The target is the lipoyl-binding domain of mitochondrial glycine cleavage system H protein 3 from Arabidopsis thaliana.

Target sequence: VATIGITDHAQDHLGEVVFVELPEANSSVSKEKSFGAVESVKATSEILSPISGEVIEVNTKLTESPGLINSSPYEDGWMIKVK

Starting nanobody, numbered sequentially along the chain: QVQLVESGGALVQPGGSLRLSCAASGFTLSTYNVRWYRQAPGKEREWVAAILIPGNYTTYEDSVKGRFTISRDDARNTVYLQMNSLKPEDTAVYYCAASELRLRGGRYAPTGKEHWGQGTQVTVSS

A model of the two together, with the target as the first chain:
């Protein structure tokens, strides 16, 4: 099981995140294909998957608190879990 | 048919002020996030400021904070960038871009549709 999110460097470059679009649980992601999007103050960016697999968990806290990507990229700001 | 047009660029002296306009026709800016970018000769385009919906949340790149103000006038379908205390390093072509949002599940979500203007030249020189 892999936990997918963005690095501290990436969130810093993006600026303040105001919206996150994530896939649904039980969907599939493909390596190097978009699985979602991040809207920041600077731009809208697609999020590419580093691996292929099945999405088994989605961090629904990001729907209400997208800024967790900025403040806690490695703990509370994770996006999806893939098997 | 659909256009986003910047205007107001000029030659000004250091310390001067300009107000740029970003006017939309063929679509309504009130459902769009609007951002200003700039590109100096030989440099990459950089983000300058944004005005985001809902609530007209404004934010700025550090080097322009306190000097530039972005605002929205929905009645005129226009976004402005007020630039004060201009410096030679502010010299660039300024672009506005509008990114569409749609209400989805009670939240504003990006649709992927985006419009760009052609740019307006700002030159700050003695």
């Amino acid at each position: 099981v892999a936990t997918i999110g963005i690095t501290d460097h990436a969130q810093d470059h993006l600026g303040e995140v105001v919206f996150v679009e994530l896939p649904e649980a039980n969907s599939s992601v493909s390596k190097e294909k978009s699985f979602g999007a991040v809207e920041s103050v600077k731009a809208t960016s697609e999020i590419l998957s580093p691996i292929s697999g099945e999405v088994i968990e989605v961090n629904t806290k990001l729907t209400e608190s997208p800024g967790l990507i900025n403040s806690s990229p490695y703990e509370d700001g994770w996006m999806i879990k893939v098997k | 048919q659909v256009q986003l047009v910047e205007s107001g660029g000029a030659l000004v002296q250091p310390g001067g002020s300009l107000r740029l306009s970003c006017a939309a026709s063929g679509f309504t800016l009130s459902t769009y996030n609007v951002r200003w970018y700039r590109q100096a000769p030989g440099k990459e385009r950089e983000w300058v400021a944004a005005i985001l919906i809902p609530g007209n949340y404004t934010t700025y790149e550090d080097s322009v904070k306190g000097r530039f103000t972005i605002s929205r006038d929905d009645a005129r379908n226009t976004v402005y960038l007020q630039m004060n205390s201009l410096k030679p390093e502010d010299t660039a072509v300024y672009y506005c871009a509008a990114s569409e949002l749609r209400l989805r599940g009670g939240r504003y979500a990006p649709t992927g549709k985006e419009h760009w203007g052609q740019g307006t030249q700002v030159t700050v020189s003695s």

Every structure and binding outcome here is a computer prediction, and none has been measured.

What happens when L103Y puts an aromatic ring into the binder's CDR3 loop? Predicted binding is probably weaker, so the starting design remains the current lead. Neither leucine nor tyrosine holds a contact with the target. Nearby, binder R107 loses its hydrogen bond to the backbone of target T63, so any cost may be indirect.

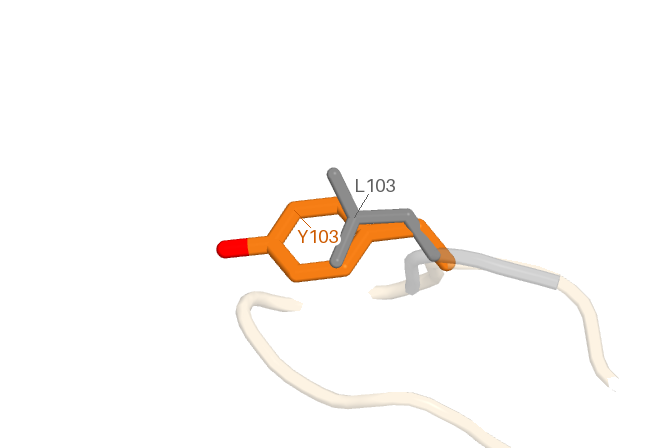
L103Y, with the old side chain in gray and the new in orange; target residues, blue in the close-ups, are too distant to appear here. Dashes in these pictures mark polar contacts in a single prediction; the text counts only contacts that most of the models share.

How does L52F/A109V, which enlarges two hydrophobic side chains, fare? It is slightly superior by the score and becomes the current lead. In CDR2, F52 rests against target V18 and V41 as leucine did, while binder position 109 moves from target F19 to E21. The whole pose shifts, and binder R102 gains a salt bridge to target E21. This mutant alone cannot show which mutation matters.

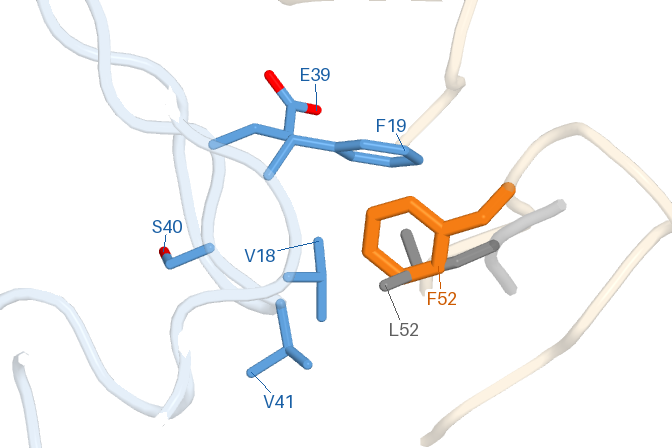
L52F beside target V18, F19, E39, S40 and V41.

Does reverting one of them, with V109A, make a difference? Predicted binding is about the same, and the current lead keeps V109. Valine packs against target E21, whereas alanine only grazes it. That packing seems dispensable, which suggests that the earlier small gain owes more to L52F.

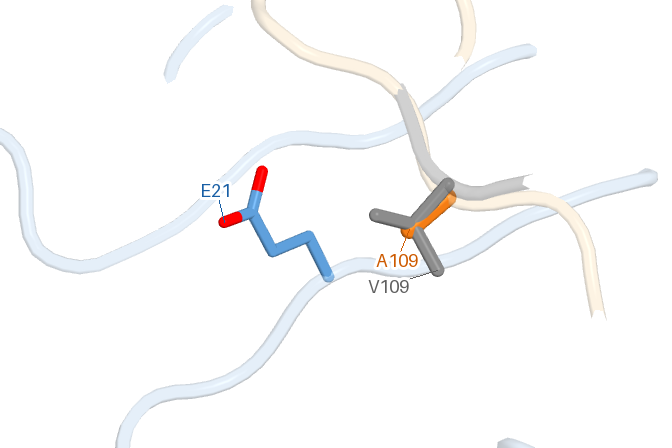
V109A next to target E21.

What about I53F in CDR2? This mutation is expected to help and is carried forward. Isoleucine brushes target F19, phenylalanine has no lasting contact, and binder F52 loses its packing with target V41. The contacts do not explain the gain.

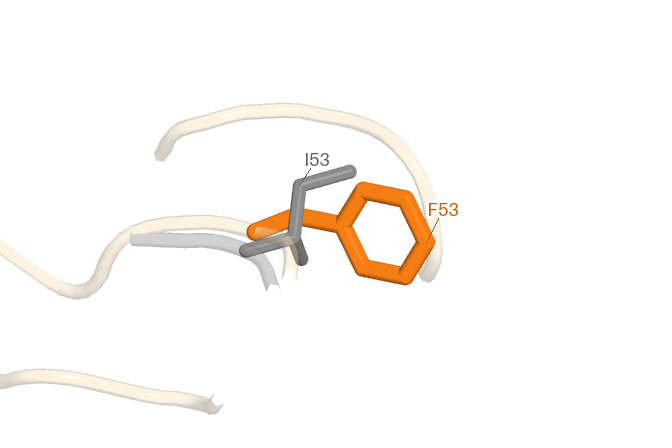
I53F, with no target residue near enough to draw.

What does R102K/G112L do in CDR3? Predicted binding is slightly weaker, and the pair is dropped. Binder L112 lies against target T44, S45 and E46, which glycine hardly reached, but K102 gives up arginine's salt bridge to target E21. Lysine keeps the charge but has less reach, and the lost bridge may outweigh the new packing.

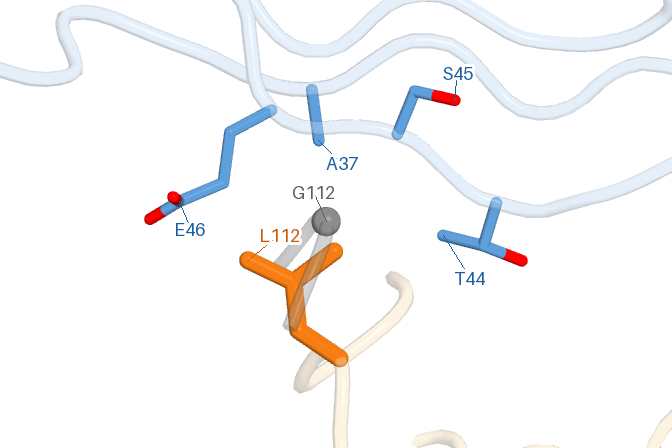
G112L alongside target A37, T44, S45 and E46.

How does that leucine do in different company, as T58R/T111S/G112L? The mutant is predicted to be tolerated, with no real gain, so the current lead stands. Binder position 58 has no stable target contact before or after. S111 skims target T44 where threonine skimmed G36, A37 and E46, and L112 packs against target E46. Binder R35 loses hydrogen bonds to the backbone of target K42 and A43, possibly offsetting the added packing.

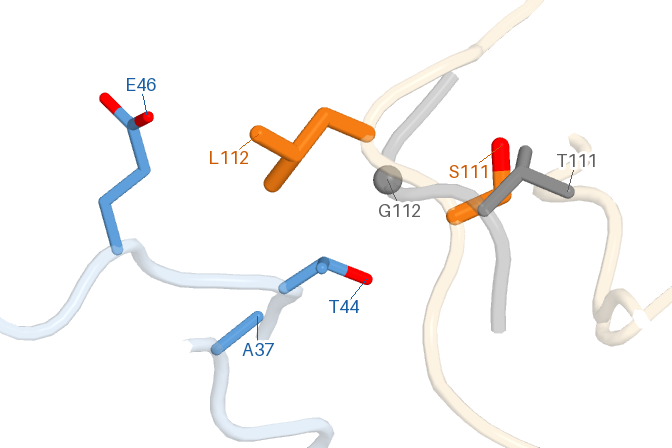
G112L and T111S with target A37, T44 and E46.

And if the combination is T58R/R107H/G112L? Predicted binding is essentially unchanged, and this set is not kept. Binder position 107 trades target F19 for T63, L112 settles against target A37, T44 and E46, and R58 again finds no partner. Binder R35 loses the same backbone bonds, so gains and losses may cancel.

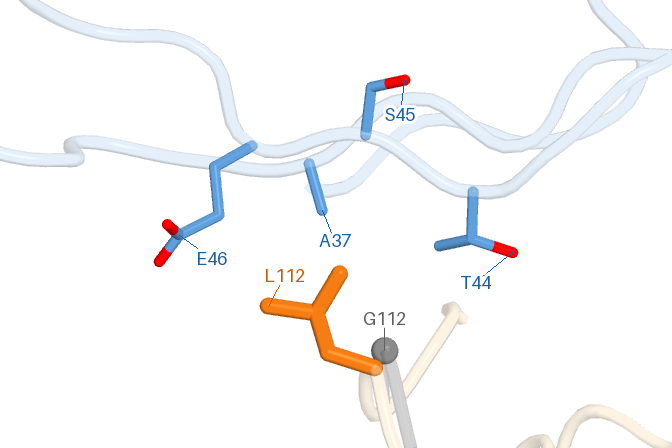
G112L near target A37, T44, S45 and E46.

What comes of G55D/R107H/G112L? It is predicted to be advantageous, and all three mutations enter the current lead. Binder H107 and L112 make the same contacts as in the previous mutant, while D55, like glycine, has no steady hold on the target. The difference between the two mutants could come from adding G55D or from leaving out T58R. Both make the binder's charge more negative, but the contacts offer no explanation.

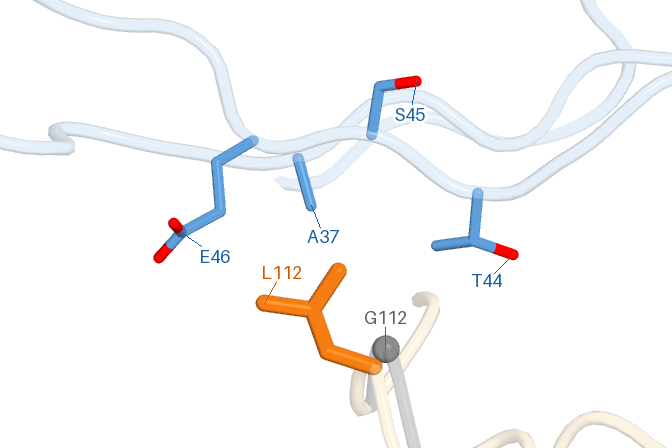
G112L with target A37 and the stretch from T44 to E46.

Where does F52M/H107Q/Y108F take the design? It is expected to hurt and is set aside. Binder M52 keeps target E39 and V41 but loses V18, Q107 lets go of target T63, and F108 lacks tyrosine's packing against target F19. Binder R104 also loses its salt bridge to target E24. With losses at all three mutated sites, no single one can take the blame.

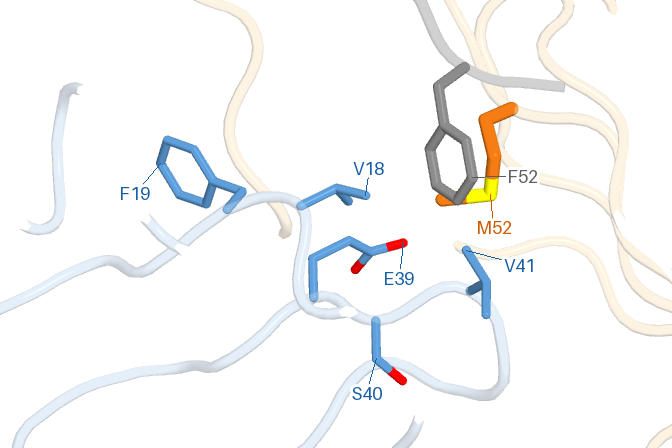
F52M among target V18, F19, E39, S40 and V41.

Does removing a methyl group with T111S matter on its own? Predicted binding is stronger, and S111 is adopted. Neither side chain has a persistent target contact in this background. Elsewhere, binder S99 gains a hydrogen bond to target E39 and binder R104 packs against target E21. Perhaps the unbranched serine lets CDR3 settle better, although the earlier combination containing it shows no net benefit.

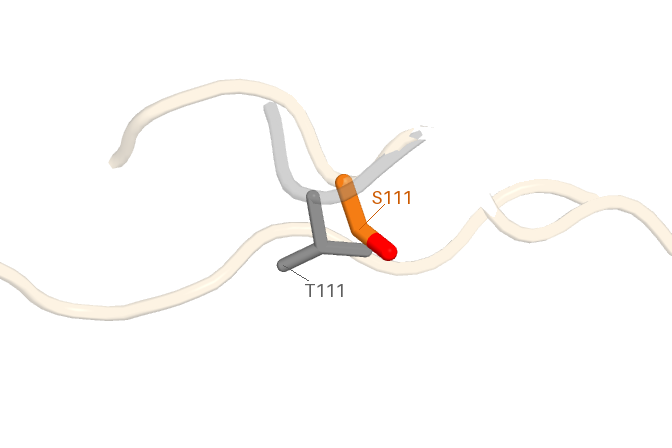
T111S, with no target residue within drawing range.

What if H107K restores a positive charge at that CDR3 position? The mutant is inferior by the score, so histidine stays. Lysine retains the contact with target T63 and adds a salt bridge to target E64. However, binder R104 loses its bridge to target E24, and binder R35 its packing against target E39. A new ion pair may not repay what is disturbed elsewhere.

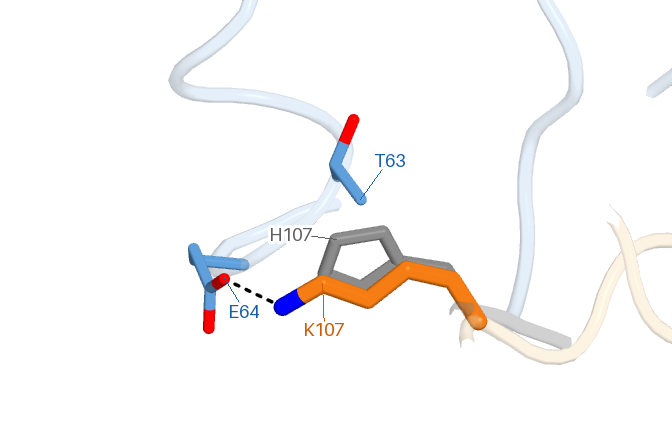
H107K beside target T63 and E64.

How does F52M behave alone? It is superior by the score and joins the current lead. Methionine keeps the ring's contacts with target V18 and V41 and releases E39. Binder A50 now reaches target V41, and binder R35 regains a hydrogen bond to the backbone of target A43. A flexible hydrophobic chain may fit these valines better. The earlier setback with M52 could therefore reflect its companion mutations, or the threonine then at binder position 111.

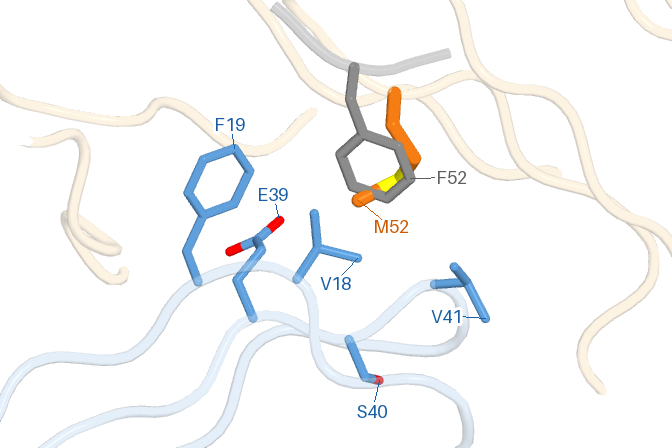
F52M facing target V18, F19, E39, S40 and V41.

What does methionine do in CDR1, as R35M? It is predicted to be damaging, and arginine is retained. R35 forms a salt bridge with target E39, hydrogen-bonds to the backbone of target S40, V41 and A43, and packs along V41 to A43. Methionine only brushes E39 and V41. It has neither the charge nor the hydrogen-bond donors, which likely accounts for the loss.

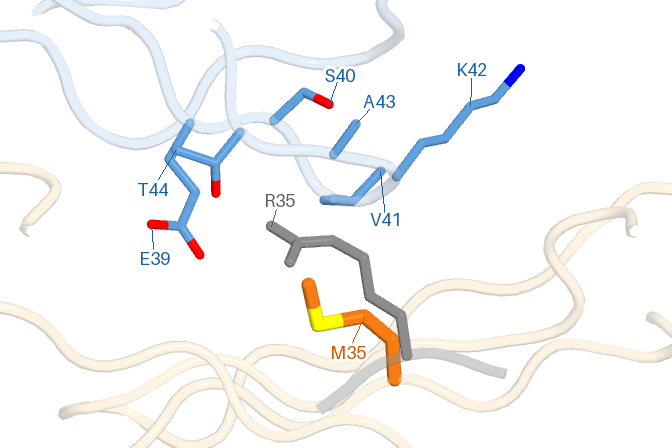
R35M with the target segment from E39 to T44.

What is the effect of E114T, late in CDR3? Predicted binding is weaker, so E114 remains. Glutamate packs against target T44, which the shorter threonine scarcely reaches. Binder S99 also loses its hydrogen bond to target E39, and binder M52 its contact with target V18. Since E114 makes no salt bridge to the target, its length may be what counts.

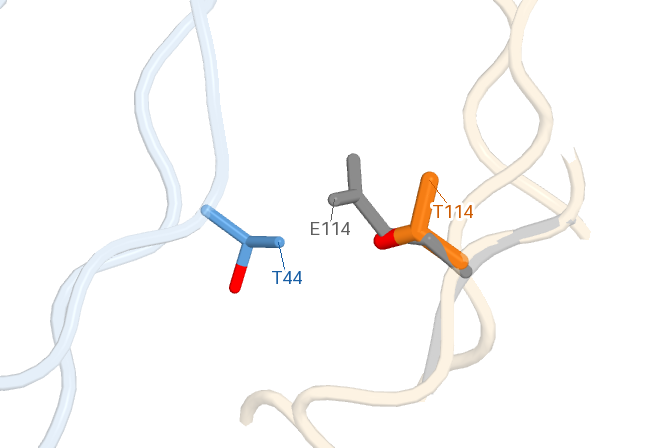
E114T next to target T44.

How does swapping one ring for another with Y57H turn out? It is expected to hurt slightly and is not kept. In CDR2, tyrosine both hydrogen-bonds to and leans on target E16, whereas histidine makes only glancing contact with target E16, V18 and V41. The smaller ring probably cannot match the reach of tyrosine's hydroxyl.

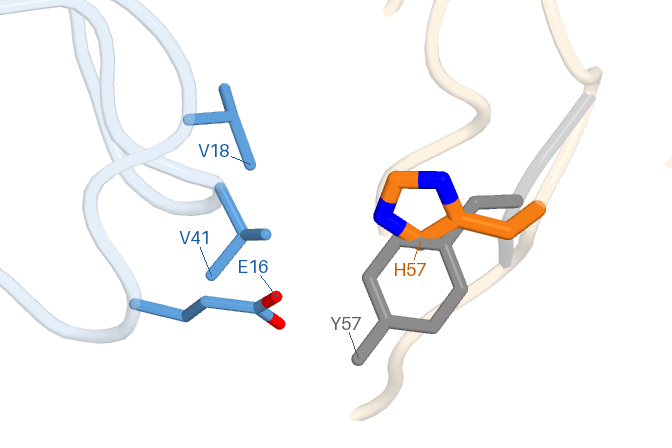
Y57H near target E16, V18 and V41.

The best design overall carries L52M/I53F/G55D/R107H/A109V/T111S/G112L. Its predicted binding is far stronger than that of the starting nanobody, and its interface is modelled with confidence.

Its sequence: QVQLVESGGALVQPGGSLRLSCAASGFTLSTYNVRWYRQAPGKEREWVAAIMFPDNYTTYEDSVKGRFTISRDDARNTVYLQMNSLKPEDTAVYYCAASELRLRGGHYVPSLKEHWGQGTQVTVSS

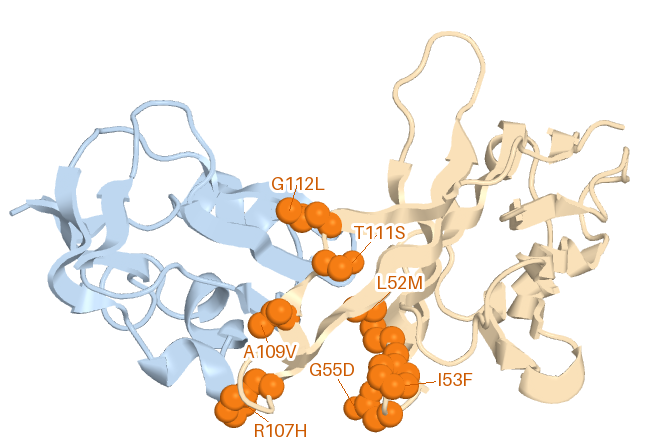
The whole final complex, with the target in pale blue, the binder in pale orange and side chains that differ from the start as orange spheres.

The predictions favor a binder that grips the target from E39 to A43. Arginine at binder position 35 supplies both charge and backbone hydrogen bonds, supported by binder N33 and S99 at target E39 and by framework Y37 and W47 along the target backbone. Target V18 and V41 suit a hydrophobic residue at binder position 52, with methionine preferred in the final background, and target E16 suits tyrosine at 57.

In CDR3, the favored design sets R102 against target E21 and R104 against target E21 and E24, while L101, Y108 and P110 cover target F19. Histidine at 107 meets target T63, and the long E114 reaches target T44. Binder L112 adds packing, though its own benefit is never isolated. Binder F53 and S111 are favored without steady target contacts, so positions beside the interface deserve attention too.

The predictions argue against removing the binder's arginine at 35, shortening its side chains at 57 or 114, or adding a salt bridge from 107 at the expense of established contacts.